Side-chain changes in a minibinder against a PRC-barrel protein

The target is a PRC-barrel domain-containing protein from Actinomycetes, possibly just one domain of it.

Target sequence: MLFSEATGRTVISTSTAETVGTVAGLLIDAATARIVAVQLKKTSGNGDTLHWPDLTSFGADRVTVPNADVVTTATGTAADLGTKSTELLGKRLLTDAGTEIGTVDDIDFDPASGVVIALRTRDGAVDGDRLIGCGSYAVIVKHS

The 66-residue binder started as: SGYLMRFLRRHPELATEEHVRLAREFDRLVAEGRFDEAERVYRKIADHSETLGYIARGALERARAQ

Predicted structure:
Amino acid sequence: MLFSEATGRTVISTSTAETVGTVAGLLIDAATARIVAVQLKKTSGNGDTLHWPDLTSFGADRVTVPNADVVTTATGTAADLGTKSTELLGKRLLTDAGTEIGTVDDIDFDPASGVVIALRTRDGAVDGDRLIGCGSYAVIVKHS
Amino acid sequence: SGYLMRFLRRHPELATEEHVRLAREFDRLVAEGRFDEAERVYRKIADHSETLGYIARGALERARAQ
Repeated sequence: MLFSEATGRTVISTSTAETVGTVAGLLIDAATARIVAVQLKKTSGNGDTLHWPDLTSFGADRVTVPNADVVTTATGTAADLGTKSTELLGKRLLTDAGTEIGTVDDIDFDPASGVVIALRTRDGAVDGDRLIGCGSYAVIVKHS
Repeated sequence: SGYLMRFLRRHPELATEEHVRLAREFDRLVAEGRFDEAERVYRKIADHSETLGYIARGALERARAQ
């Protein structure tokens, strides 16, 4: 599933069948190549963050959660990532040898596990298991 | 010049006075085979710049493997 396809999906509570919010983004820990949380907008409560373990399903049409209470303020790794300059989309992509690959145009992820499968660039895909980290300047992957 | 200094010449936005000073020290220690000391400098680099830290770590890993 592409990050760009995931944006705008409705989040539904399975206990009430009511809308909880809309997917605004994905918080990715580049060091583990995993989605740690989903950022929401237009939430029914005060929170804006859905931590990945609290998901019921990231479905083709909708995201589901058990109830609205799992949408909270970001904690732990999600709070650290959600503060600024650690977004992967649009960021410079370098190897750990300093070779410039390009720009992260999209991200392919497994909606069942939250694992990053690949980073998409103009010249092709970079395997998600090569991810090492992300800073404000660049996303870093293993040199070949 | 070493890997970090070559990288900084290509990325001048990262070439602060402190980053250049640390990069020169790191490159010198790696060239001399002083890898434990280079690791201590790399950790200082990572505190200042995550990106430069990852490049330094990669350079140190490759140098230790030789």

The site comprised two stretches of target strand and loop, R92 to T99 and I132 to I140. All structures and binding outcomes here were computed, and none was measured in an experiment. Each round altered the running best and was compared with it. Substitutions always refer to the binder.

Round 1. G58->V replaced a helix 4 glycine that only grazed target D96. The prediction was that it strengthened binding, and it became the running best. Valine lay against target D96 and I132, and binder Y3 gained hydrogen bonds to D96. A small hydrophobic side chain may have filled spare room, and valine also suits a helix better than glycine.

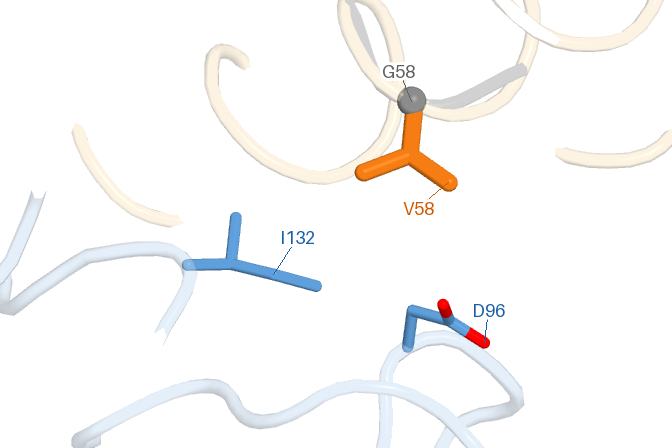
G58->V near target D96 and I132, with the old binder overlaid on the new pose (old side chain gray, new orange, target residues blue). The close-ups each come from a single predicted structure, whose polar contacts are dashed; the discussion ignores those that don't recur across predictions.

Round 2. E50->L changed a helix 4 glutamate resting on target G135. Under this substitution, the predicted interface became much weaker. No reliable binding pose emerged. Glutamate may suit a partly wet edge better than leucine does, though its contact alone did not explain so large a loss.

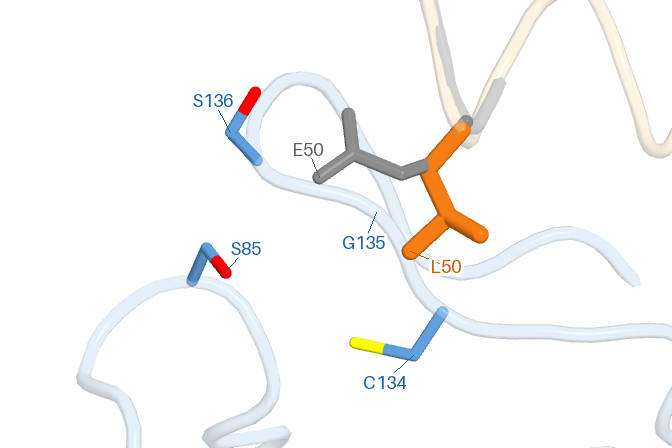
E50->L overlaid on the earlier pose, with target S85, C134, G135 and S136.

Round 3. R10->E and E13->R came together. R10, in helix 1, had hydrogen-bonded to target T99 and the A97 backbone and lain on G98, while loop residue E13 had hydrogen-bonded to and packed against Y137. Predicted binding deteriorated. E10 held no steady contact, and R13 sat near the likewise positive target R92. Lost hydrogen bonds and repulsion could both have contributed.

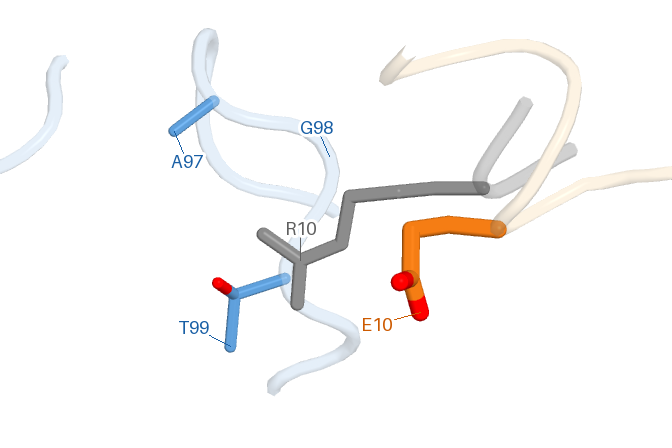
R10->E with target A97, G98 and T99.

Round 4. Y54->H altered a helix 4 tyrosine that covered target I132, G133 and C134 and hydrogen-bonded to the C134 backbone. The model suggested that this greatly weakened binding. It could not place the binder with confidence. Histidine's smaller, more polar ring was probably a poor cover for this largely nonpolar strand.

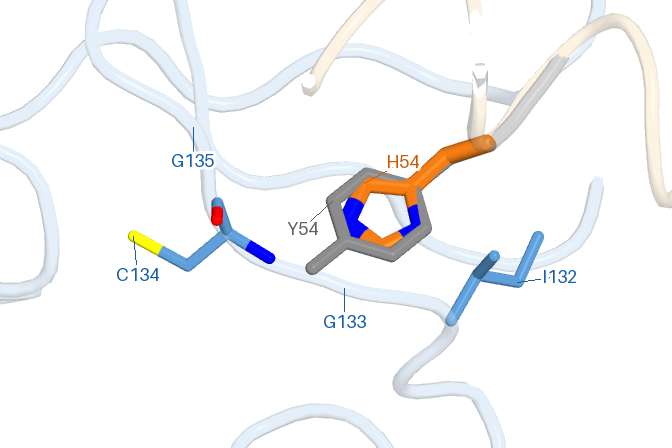
Y54->H overlaid on the earlier pose, with target I132 through G135.

Round 5. E13->G removed the side chain that hydrogen-bonded to and leaned on target Y137. The modelled interface became far weaker. Glycine hardly reached Y137, and binder Y3 lost a hydrogen bond to D96. The loop probably needed glutamate's reach and its hydrogen-bonding carboxylate.

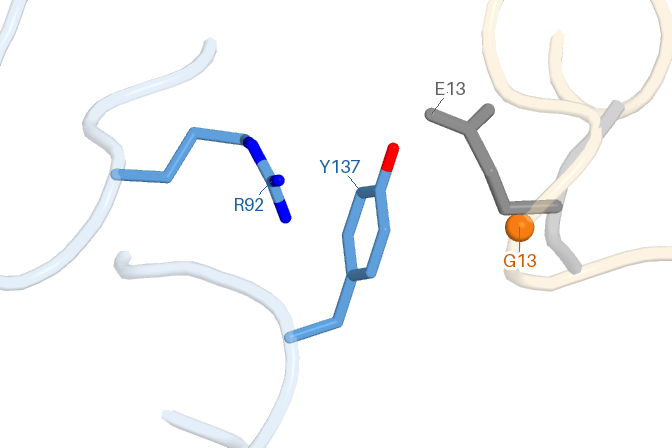
E13->G with target R92 and Y137.

Round 6. L14->F enlarged a loop leucine that sat against target Y137. Computed binding deteriorated sharply. Phenylalanine still touched Y137, and the only contact lost was between binder F7 and target A97. That hardly explained the drop, although a rigid ring might have strained the loop.

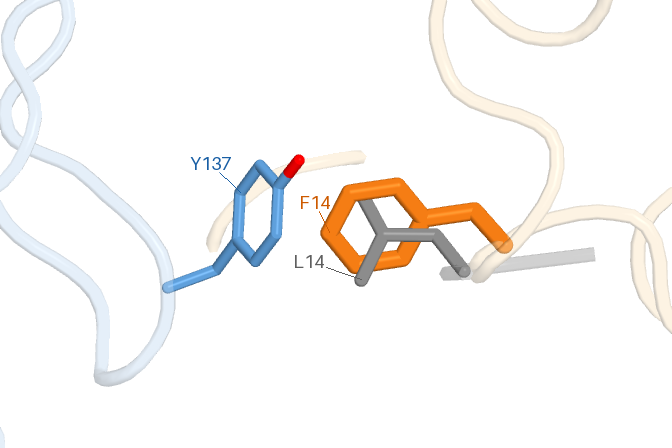
L14->F with target Y137.

Round 7. Y3->E was paired with Y54->F. Y3, in helix 1, had packed against target D96 and hydrogen-bonded to it, while Y54 had covered I132 to C134 and bonded to the C134 backbone. The pair was predicted to strengthen binding, and both joined V58 in the running best. F54 gave up the hydrogen bond but kept the packing and extended it to target I140. E3 sat near D96, an unfavorable pairing of like charges. Better hydrophobic packing by F54 is the more appealing explanation, but neither substitution was tested alone.

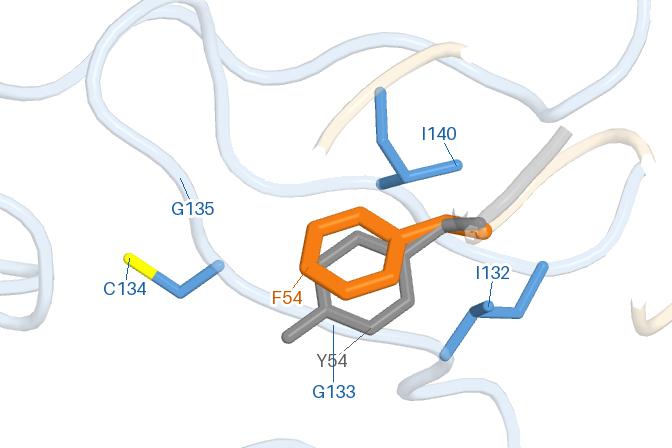
Y54->F with target I132 through G135 and I140.

Round 8. R10->S and L14->R replaced the arginine that met target G98 and the A97 backbone, and the leucine beside Y137. Under the pair, the predicted interface became much weaker. No dependable pose was found. Serine was probably too short to reach the backbone, and arginine put a charge at a nonpolar contact. Either could have been responsible.

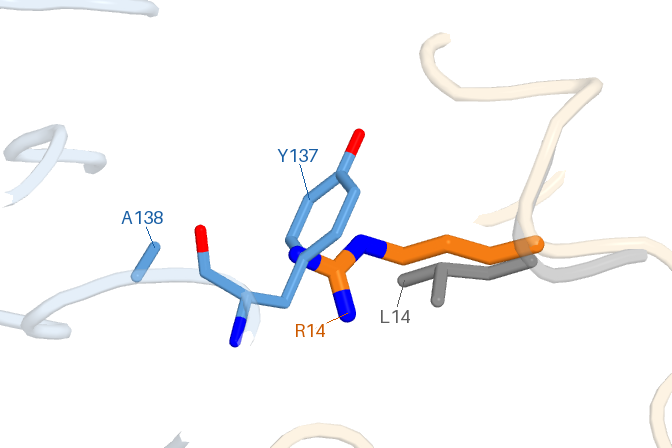
L14->R overlaid on the earlier pose, with target Y137 and A138.

Round 9. L14->Y came with R57->M. L14 had rested on target Y137, and R57, in helix 4, had hydrogen-bonded to the I132 backbone. Predicted binding fell steeply. The binder's placement became uncertain. Methionine cannot donate that hydrogen bond, and tyrosine may have repeated the trouble with a ring at position 14 in round 6.

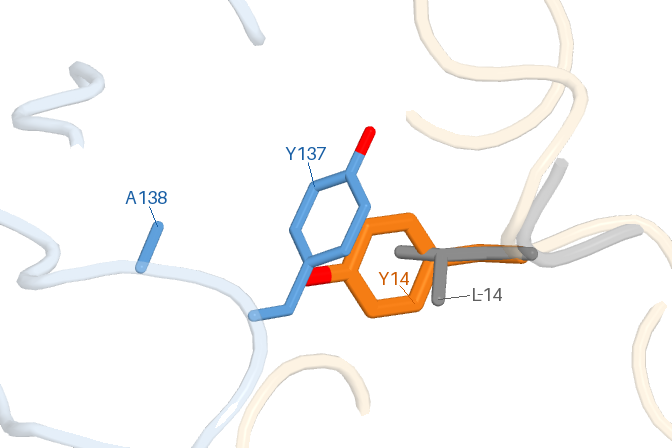
L14->Y overlaid on the earlier pose, with target Y137 and A138.

Round 10. E50->L returned, now in the binder carrying E3 and F54, where the glutamate still lay on target G135. The model indicated that it greatly weakened binding. Again there was no trustworthy pose, so the poor tolerance of leucine did not seem to depend on positions 3 and 54.

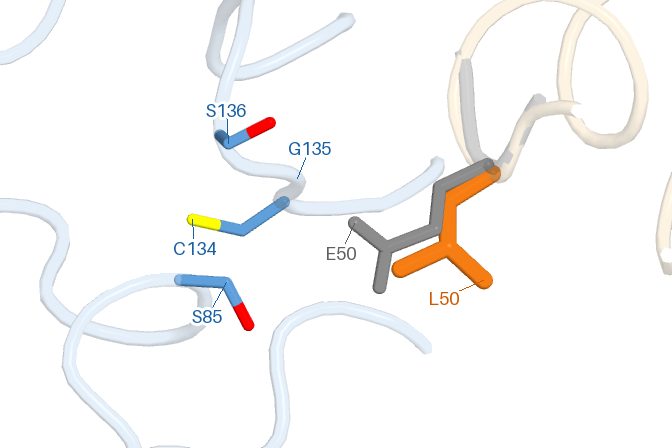
E50->L overlaid on the earlier pose, with target S85 and C134 through S136.

Round 11. F7->M was combined with E13->F. F7, in helix 1, had lain across target D96 and G98, and E13 by now had a salt bridge to R92 as well as its hold on Y137. The computed interface became far weaker. No convincing complex formed. Phenylalanine could supply neither of glutamate's polar interactions, which may have been reason enough, so methionine's own effect remained unknown.

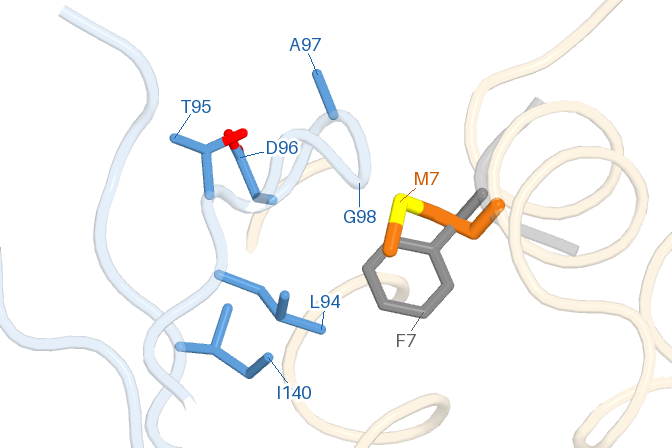
F7->M overlaid on the earlier pose, with target L94 through G98 and I140.

Round 12. E50->Y put an aromatic ring in place of the glutamate against target G135. Modelled binding deteriorated severely. The pose was unreliable, as with leucine. Both replacements were uncharged and more hydrophobic, which hinted that charge or solvation mattered here.

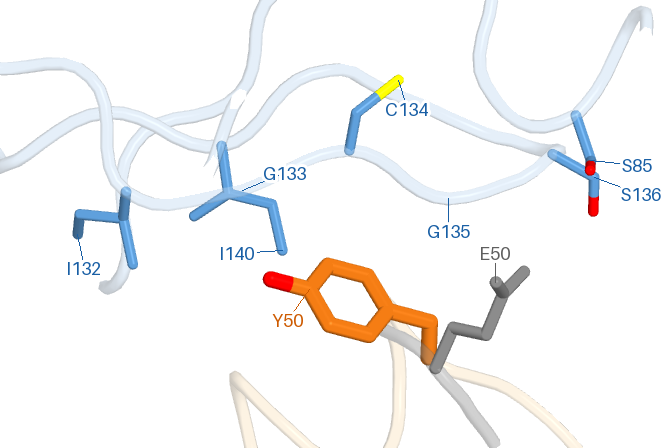
E50->Y with target S85, I132 through S136 and I140.

Round 13. V58->G undid the first substitution, removing the valine that touched target I132. The prediction was that binding stayed about the same, and the running best kept valine. Glycine only brushed D96. Meanwhile, binder R10 moved its backbone hydrogen bond from A97 to G98, and binder E61 formed a salt bridge with target K142 while also approaching the like-charged D96. These shifts may have compensated, or valine may have mattered less once E3 and F54 were present.

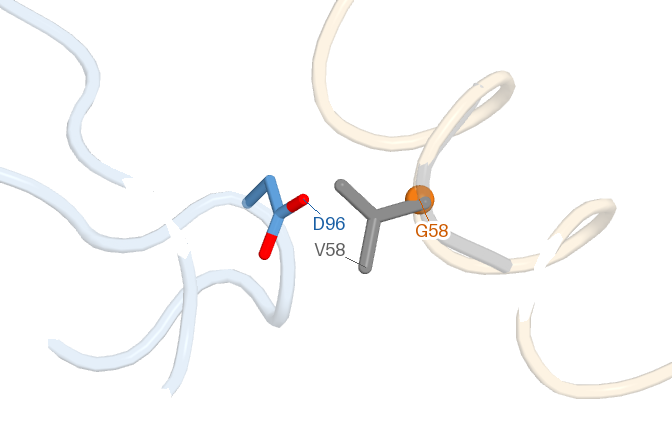
V58->G near target D96, with the old binder overlaid on the new pose.

Round 14. E13->L and R57->M replaced the glutamate that engaged target R92 and Y137 and the arginine bonded to the I132 backbone. Under the two, the predicted interface became much weaker. The model settled on no clear pose. Both new side chains could pack, but neither could restore the polar bonds. Their individual effects could not be separated.

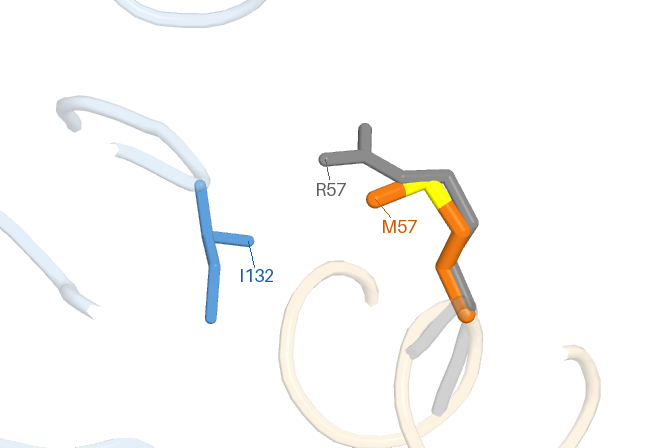
R57->M overlaid on the earlier pose, with target I132.

Round 15. E13->R and R57->H changed the same partners of target R92, Y137 and I132, this time to polar residues. Computed binding deteriorated greatly. The binder had no well-defined position. Arginine would probably have repelled R92, as round 3 suggested, and histidine may have been too short to reach the I132 backbone.

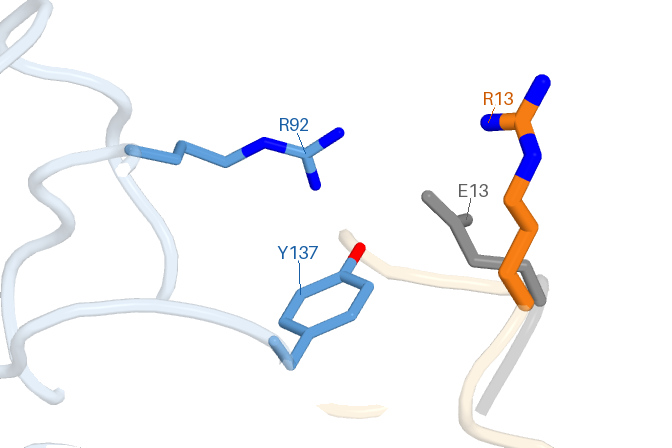
E13->R overlaid on the earlier pose, with target R92 and Y137.

Round 16. E13->S, made alone, shortened the side chain that bridged target R92 and Y137. The model's verdict was that it greatly weakened binding. Serine scarcely touched Y137, and the salt bridge was gone. As with glycine, the loss pointed to a need for length and negative charge, which a small hydroxyl could not meet.

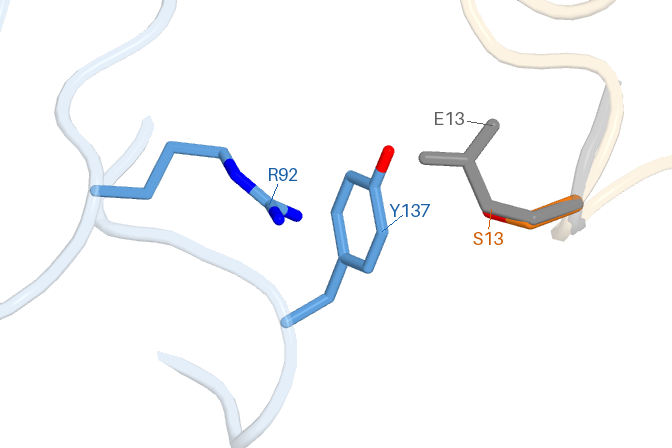
E13->S with target R92 and Y137.

Round 17. F54->A and R62->A trimmed helix 4 at the ring covering target I132, G133, C134 and I140 and at the arginine salt-bridged to D96. The modelled interface became far weaker. No credible pose remained. Alanine could replace neither the broad packing nor the charge pair, and both losses may have counted.

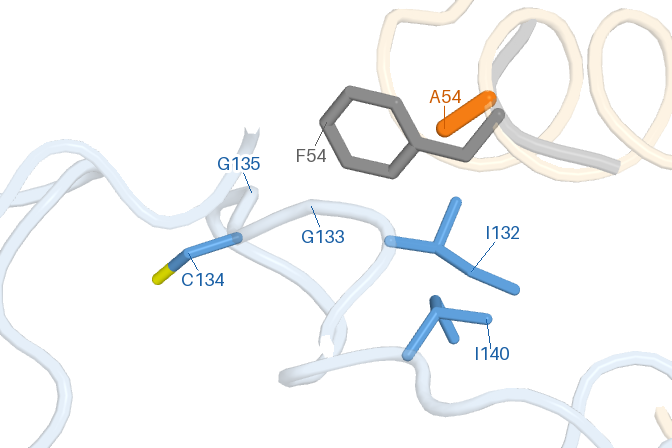
F54->A overlaid on the earlier pose, with target I132 through G135 and I140.

The best design overall came from round 7 and carried Y3->E, Y54->F and G58->V. Its predicted binding was far better than the starting design's, and its interface was modelled with confidence.

Final sequence: SGELMRFLRRHPELATEEHVRLAREFDRLVAEGRFDEAERVYRKIADHSETLGFIARVALERARAQ

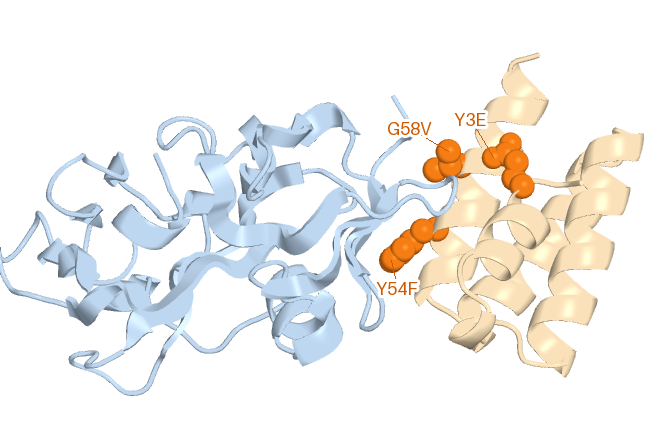
The whole final complex, with the target pale blue, the binder pale orange and side chains that differ from the start as orange spheres.

For this target, the predictions favor a binder that combines hydrophobic packing with well-placed polar groups. Binder position 54 suits a largely nonpolar aromatic ring over target I132 to C134 and I140, with phenylalanine in the best design. Position 13 calls for glutamate to engage R92 and Y137, and position 14 for leucine against Y137. Glutamate is also favored at position 50, beside G135, though the reason is less clear.

Binder R10 and R57, which bond to the target backbone, R62, which pairs with D96, and F7, which packs along that loop, look worth keeping, but they were only ever changed alongside other residues. Valine at 58 helped in one setting and was dispensable in another, and E3 has no demonstrated benefit of its own. The predictions argue against short, hydrophobic or positive residues at 13, aromatic rings at 14, leucine or tyrosine at 50, and histidine at 54.